The target was a small secreted protein from leotiomyceta, or possibly one domain of it: MQISQLLLATGLFASSILAAPITSSDWTILDMKCVCNGKNTSCTWTFGIDSGLGTTDCTFIVEASDASHANGGPSTCGAYTVSSGWSGEFDPTNGFTTLSVANEETGQIIWPAYTDEQLADGNVVKPDQSYAPTAFP

The starting binder was a nanobody, numbered sequentially along its chain: QWQLVESGGGLVQAGGSLRLSCTASGFTIKYYAMGWYRQTAGNEREWVAFIFPQGTTKYADSVKGRFTISRDNAKNTVYLQMNSLKPEDTAVYYCAAYDLLLNRITHWGQGTPVTVSS

Predicted starting complex, target first:
């Protein structure tokens, strides 16, 4: 365990070499926001996906009678497939949305998650959040 | 084969502190949202806190400012630091793992009892 962590830390340092990536880089979700209409029947999700090789812009719409608490997707954003799901399972008044962001070409995926509080009033979530991708299950 | 095991519970005087630990075996918590619940006799489990893999936290109003959830993915462990404890914090504390792929809690711990005496 400890030896594996030291190797990972060393590998992460080596992967900061900009000219030659050693493993996968973290993906960053840029400028995440969700804007819902006044009746909460339509929510528009917008964000960028930066895997270290450029940015892919993503926009998708969730339409439902309680759209901010509904599941969305799948949608295609360049090489990525994106889905979303809302949960109140920990606590109904402290809900959150988890996205699936999958790169179909590389077989890699992340699960970004944002609380209802972070997304409130259509605010752009700051700071941008980064995730280590993993292989498809 | 897989488990969540809580530890660190015990008897403490009001105003005191305890640190609970929850260690996973048989799976990694790296991709899970982790949470703490508590339960008093005759009542349903009450949510206390959760933490996302990247560190975003949320707390129940009753514990906000007194409790801190944290995680150490390298040790496969989540913590609950409980400060300024009150008699009403007396409960069995449970750890839970929320699978972000399946969008539900998939693992529960067995619980660790905490008693706060006046």
């Amino acid at each position: 365990m400890q030896i594996s962590q030291l190797l990972l830390a060393t590998g992460l340092f080596a992967s900061s070499i900009l000219a030659a990536p050693i493993t996968s880089s973290d993906w960053t979700i840029l400028d995440m926001k969700c804007v819902c209409n006044g009746k909460n029947t339509s929510c528009t999700w917008t964000f960028g996906i930066d895997s270290g090789l450029g940015t892919t812009d993503c926009t998708f719409i969730v339409e439902a009678s309680d759209a901010s608490h509904a599941n969305g997707g799948p949608s295609t954003c360049g090489a990525y497939t994106v889905s979303s799901g809302w949960s109140g399972e920990f606590d109904p008044t402290n809900g959150f949305t988890t996205l699936s962001v999958a790169n179909e070409e590389t077989g890699q995926i992340i699960w970004p998650a944002y609380t209802d509080e972070q997304l409130a009033d259509g605010n752009v979530v700051k700071p941008d959040q980064s995730y280590a991708p993993t292989a498809f299950p | 084969q897989w488990q969540l095991v809580e530890s660190g519970g015990g008897l403490v005087q009001a105003g005191g502190s305890l640190r609970l630990s929850c260690t996973a075996s048989g799976f990694t918590i790296k991709y899970y949202a982790m949470g703490w619940y508590r339960q008093t006799a005759g009542n349903e489990r009450e949510w206390v806190a959760f933490i996302f893999p990247q560190g975003t936290t949320k707390y129940a109003d009753s514990v906000k400012g007194r409790f801190t959830i944290s995680r150490d993915n390298a040790k496969n462990t989540v913590y609950l630091q409980m400060n300024s404890l009150k008699p009403e914090d007396t409960a069995v504390y449970y750890c839970a793992a929320y699978d972000l792929l399946l969008n539900r809690i998939t693992h529960w711990g067995q619980g660790t009892p905490v008693t706060v005496s006046s």

All structures and effects on binding described here were computed, and none was measured experimentally.

The first trial applied Tyr31Leu+Thr56Asn to the binder, and the predicted effect was strongly negative. Tyr31 in CDR1 had rested against the target's Trp111 and Thr134, while Thr56 in CDR2 had only grazed the target's Thr115, Gln118 and Gln129. The variant could not be placed reliably. Losing an aromatic ring beside tryptophan may have mattered, but the effects of the two edits could not be separated.

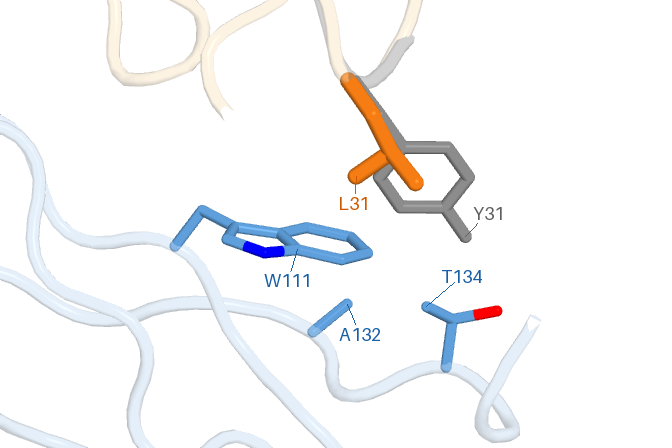
Tyr31Leu is overlaid on the parent pose, with the old side chain in gray, the new one in orange, and target Trp111, Ala132 and Thr134 in blue. In every panel, a dashed line is a polar contact in that particular model; the text counts only contacts that most of the models share.

Phe52Gly, in CDR2, was far inferior by the score. The phenylalanine had covered a largely hydrophobic target patch formed by Phe96, Ala113, Tyr114 and Thr115. With glycine the binder adopted a different pose, in which position 52 merely brushed the target's Glu104. The original arrangement probably depended on a side chain filling that patch.

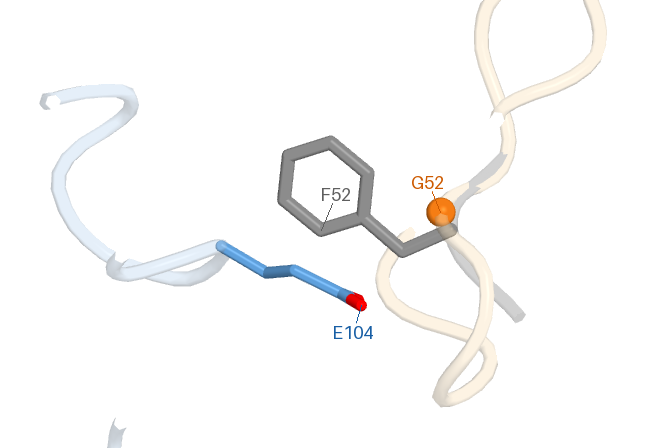
Phe52Gly is shown near target Glu104, with the parent binder overlaid on the new pose.

Lys58Arg, also in CDR2, was predicted to be very harmful. The lysine had lain against the target's Asn94 and Thr115, forming a hydrogen bond to Asn94 and a salt bridge to Glu117. Arginine preserved the charge, yet no dependable complex emerged. Its larger guanidinium group may have been hard to accommodate among the surrounding residues of this parent sequence.

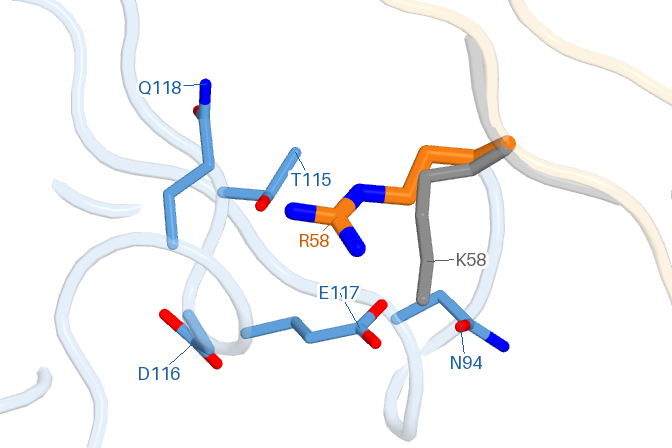
Lys58Arg is overlaid on the parent pose beside target Asn94, Thr115 and Glu117.

In CDR3, Ile105His had a strongly negative predicted effect. Ile105 had contacted the target's Glu89 and Phe90, and its backbone had been hydrogen-bonded to Glu89. The variant's position was uncertain, but a polar imidazole plausibly suited the edge of Phe90 less well than a branched hydrocarbon did.

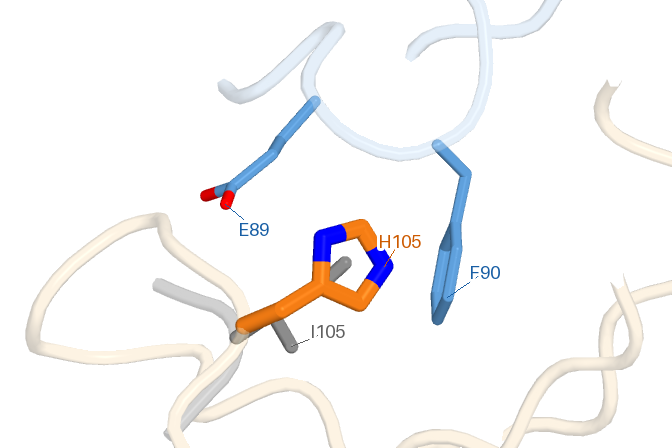
Ile105His is superimposed on the parent pose next to target Glu89 and Phe90.

Lys58His proved much inferior by the score and yielded no trustworthy model of the complex. Histidine, being shorter than lysine and mostly uncharged at neutral pH, was unlikely to maintain the salt bridge to the target's Glu117.

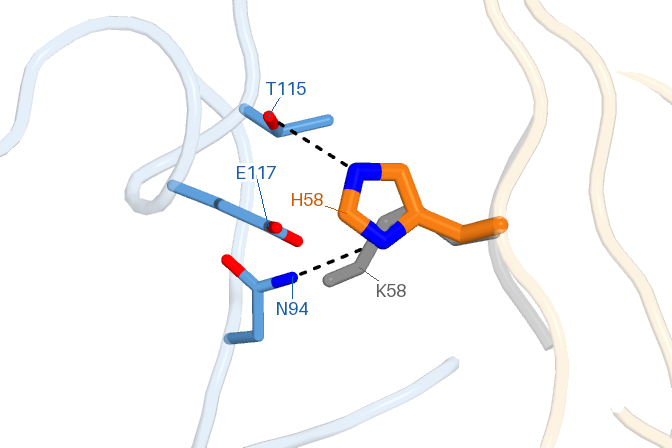
Lys58His is shown with target Asn94, Thr115 and Glu117.

The CDR3 edit Arg104Thr was predicted to be severely harmful. The arginine had made only marginal contact with the target's Glu89, yet the variant could not be positioned with confidence. Positive charge near that carboxylate may have been useful, although the contacts did not explain so large a loss.

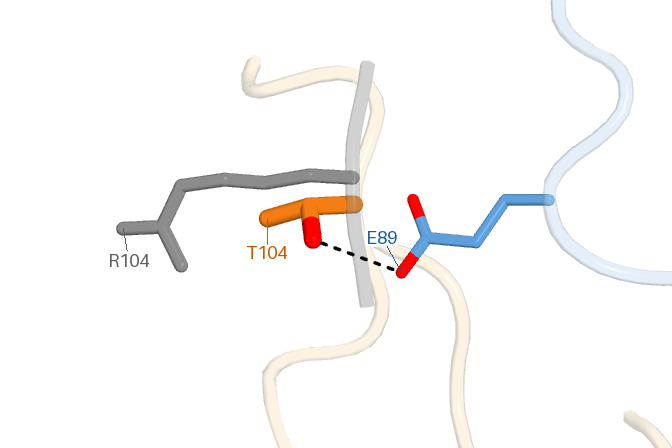
Arg104Thr is shown beside target Glu89.

Ala33Thr, in CDR1, had a positive predicted effect and entered the parent sequence. Both alanine and threonine sat against the target's Phe90. The somewhat larger, branched side chain may have filled the space beside that ring more completely, since it gained no new partner.

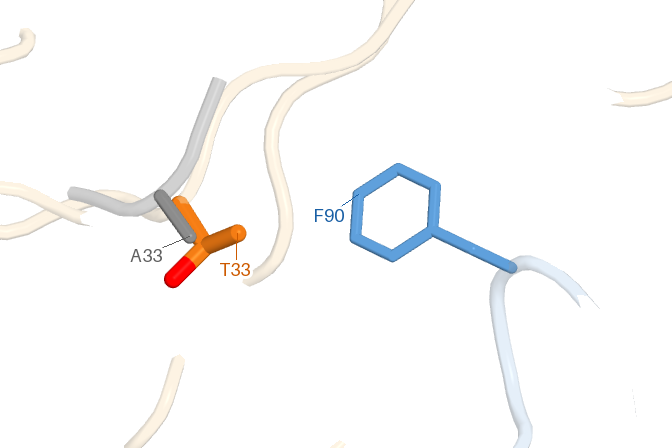
Ala33Thr is shown next to target Phe90.

Lys58Arg was then tried with Thr33 present, and the result was far inferior by the score. Lysine had retained its hydrogen bond to the target's Asn94 and its salt bridge to Glu117, whereas the arginine variant had no reliable placement. The edit at position 33 had evidently not made arginine acceptable.

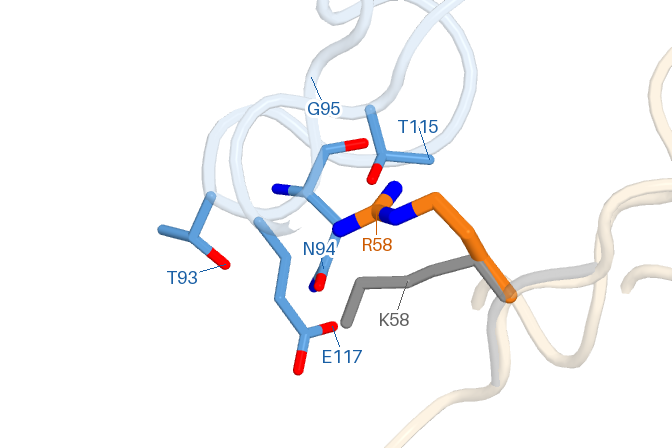
Lys58Arg is overlaid on the pose of the Thr33 parent, near target Asn94, Thr115 and Glu117.

The predicted effect of Thr56Ser was negative. Threonine had lightly touched the target's Thr115 and Gln118, while serine instead skimmed its Gln129, and the binder's Lys58 gained contact with Thr115. The lost methyl group may have helped to seat this edge of CDR2, but such faint contacts offered little explanation.

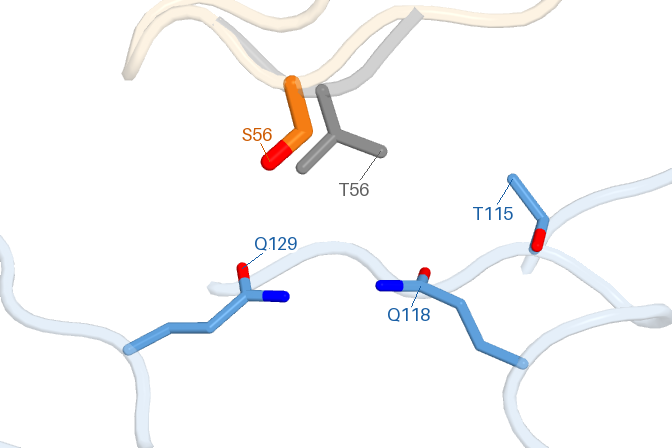
Thr56Ser is shown with target Thr115, Gln118 and Gln129.

Lys58Gln was predicted to be highly harmful. Glutamine formed a hydrogen bond to the backbone of the target's Asn94, but its neutral amide could not keep the salt bridge to Glu117. The binder's Trp47 and Tyr98 also lost contact with target Asn94 and Glu89, respectively. A new hydrogen bond from binder Asn103 to the backbone of target Trp86 did not compensate. This suggested that position 58 needed positive charge as well as hydrogen bonding.

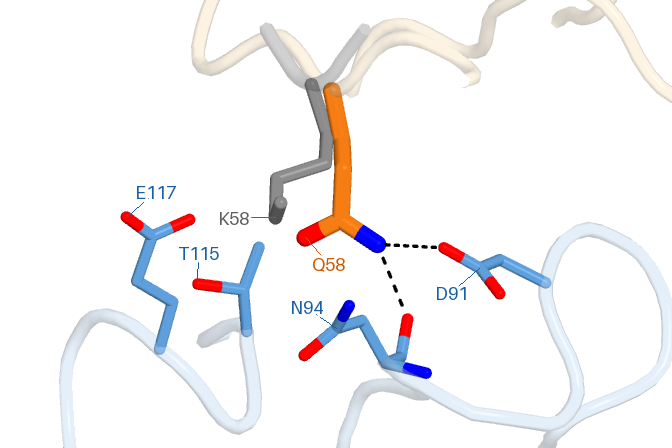
Lys58Gln is shown among target Asp91, Asn94, Thr115 and Glu117.

Leu101Asn, in CDR3, was superior by the score and joined Thr33 in the parent sequence. Leucine had leaned on the target's Trp111 and Pro137. Asparagine gave up the proline but stayed against Trp111 and added a hydrogen bond to it, which may have been worth more than the lost nonpolar contact. Elsewhere, binder Lys58 gained contact with target Thr115, and binder Tyr37 lost its hydrogen bond to the backbone of target Phe90.

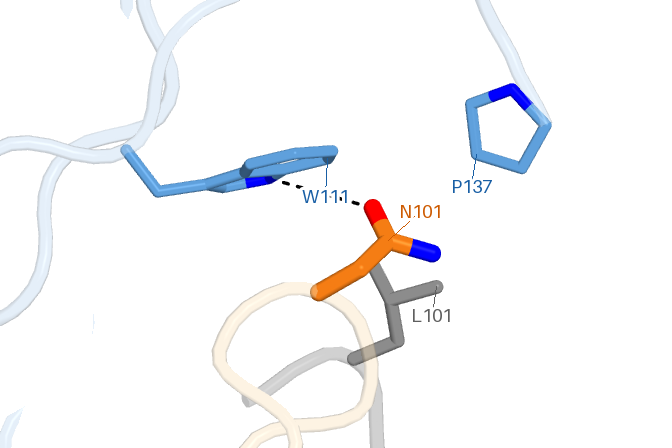
Leu101Asn is shown beside target Trp111 and Pro137.

Tyr98Arg, in the same loop, had a negative predicted effect. Like tyrosine, arginine hydrogen-bonded to the target's Ser87 and lay against Phe90 and Phe96, and it replaced packing against Glu89 with a salt bridge. However, binder Leu100 lost contact with target Thr98, and binder Asn101 lost its hydrogen bond to target Trp111. The rigid ring probably supported the loop better than a flexible, charged chain could.

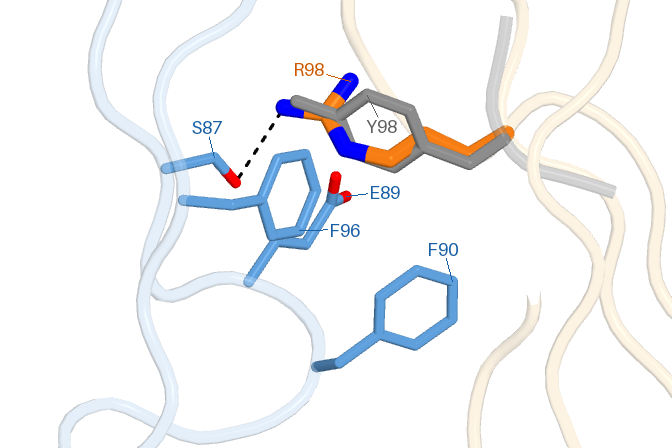
Tyr98Arg is shown with target Ser87, Glu89, Phe90 and Phe96.

Gly35His+Gln54Leu, spanning CDR1 and CDR2, was predicted to be very harmful. His35 pressed against the target's Phe90, which glycine had scarcely reached, and Leu54 contacted target Gln129 in addition to Tyr131. The pose shifted, separating binder Tyr31 from target Thr134 and binder Thr33 from Phe90, and breaking the hydrogen bond from binder Tyr37 to the backbone of target Glu89. Crowding around Phe90 was a plausible cause, though neither edit was tested alone.

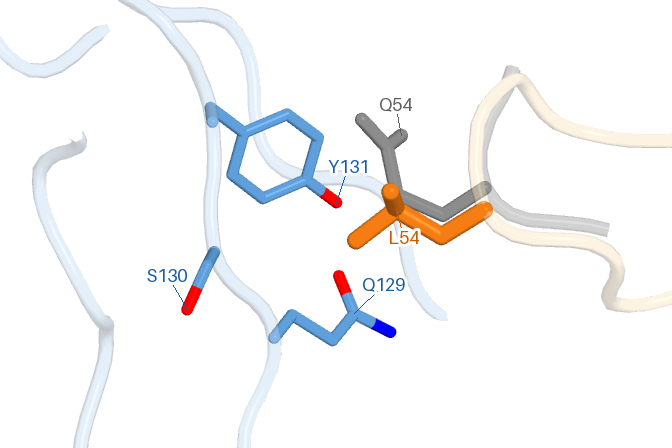
Gln54Leu is shown near target Gln129, Ser130 and Tyr131.

Lys58Arg+Arg104Ser was greatly inferior by the score. It altered both the salt-bridge partner of the target's Glu117 and the arginine bordering its Glu89. Without a credible model of the complex, the loss could not be apportioned between them.

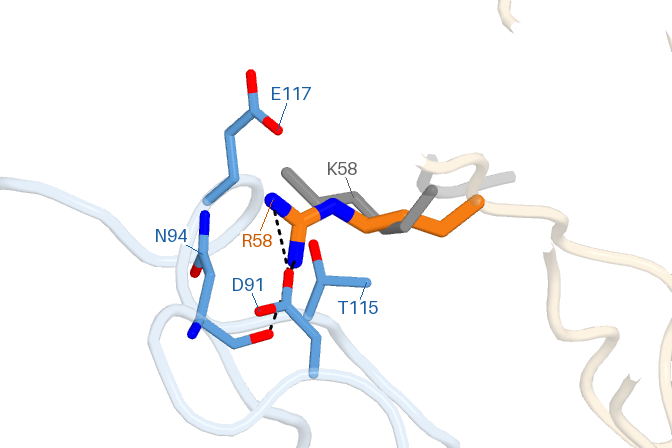
Lys58Arg is shown with target Asp91, Asn94, Thr115 and Glu117.

For Lys58Arg+Asn103Gly, the predicted effect was strongly negative. Asn103 in CDR3 had made only glancing contact with the target's Gly85, Trp86, Glu89 and Thr98, and the variant's placement was unresolved. Glycine may have loosened the loop, but Lys58Arg alone had produced large losses in earlier parent sequences.

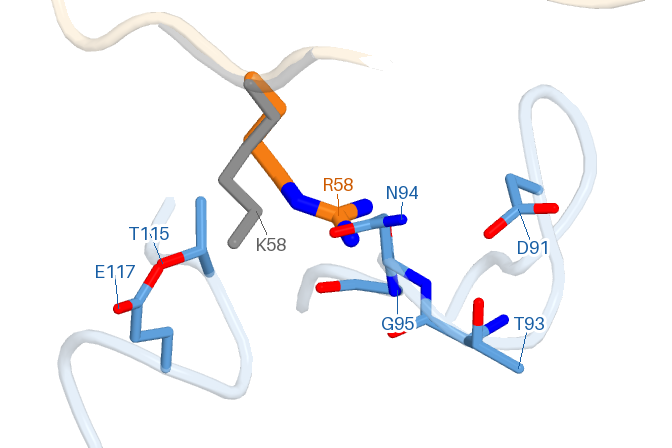
Lys58Arg is superimposed on the parent pose near target Asp91, Asn94, Thr115 and Glu117.

Phe52Leu+Lys58Arg was predicted to be helpful, and both edits were retained. Leucine covered the same target residues as phenylalanine had, namely Phe96, Ala113, Tyr114 and Thr115. Arginine preserved lysine's interactions with target Asn94, Thr115 and Glu117, and also packed against Glu117. Binder Thr33 reached target Phe96, binder Phe50 reached target Asn94, and binder Gln54 hydrogen-bonded to the backbone of target Ser130. The smaller leucine may have let CDR2 settle in a way that accommodated arginine. Because Phe52Leu was never tried alone, the gain could be credited only to the pair.

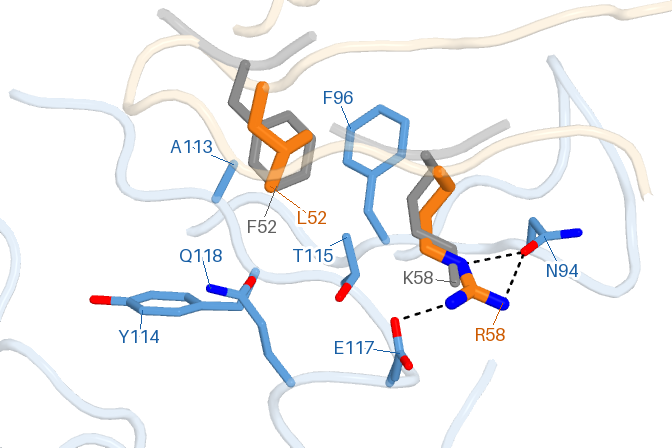
Phe52Leu+Lys58Arg is shown with target Asn94, Phe96, Ala113, Tyr114, Thr115 and Glu117.

The best design, Ala33Thr+Phe52Leu+Lys58Arg+Leu101Asn, was far superior to the start by the score and had a confidently predicted interface. Its sequence was: QWQLVESGGGLVQAGGSLRLSCTASGFTIKYYTMGWYRQTAGNEREWVAFILPQGTTRYADSVKGRFTISRDNAKNTVYLQMNSLKPEDTAVYYCAAYDLNLNRITHWGQGTPVTVSS

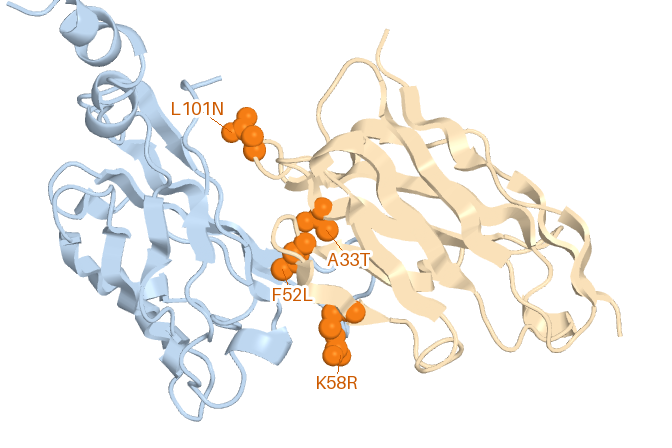
The whole final complex is shown with the target in pale blue, the binder in pale orange, and the side chains that differ from the start as orange spheres.

Overall, the predictions favored a close-fitting, largely hydrophobic cover over the target's Phe90 and Phe96. The binder supplied this through aromatic Tyr37, Trp47, Phe50 and Tyr98, aliphatic Ile105, a small threonine at position 33 and a substantial nonpolar side chain at position 52. Around the target's Trp111, they favored packing by binder Tyr31 and Leu100 together with a hydrogen-bonding asparagine at position 101. Facing the target's Asn94 and Glu117, they called for a long, positive side chain at binder position 58: lysine with Phe52 or, better, arginine with Leu52. Binder Gln54 and Thr56 added hydrogen bonds to target Ser130 and Gln118 in the final model.

The predictions argued against removing the binder's side chain at position 52, neutralizing position 58 or 104, placing histidine at 105, trimming Thr56 to serine, or trading the Tyr98 ring for a salt bridge. Less certainly, they disfavored added bulk at position 35 and loss of the ring at position 31. Even a conservative edit such as Lys58Arg was favored only alongside a suitable second change.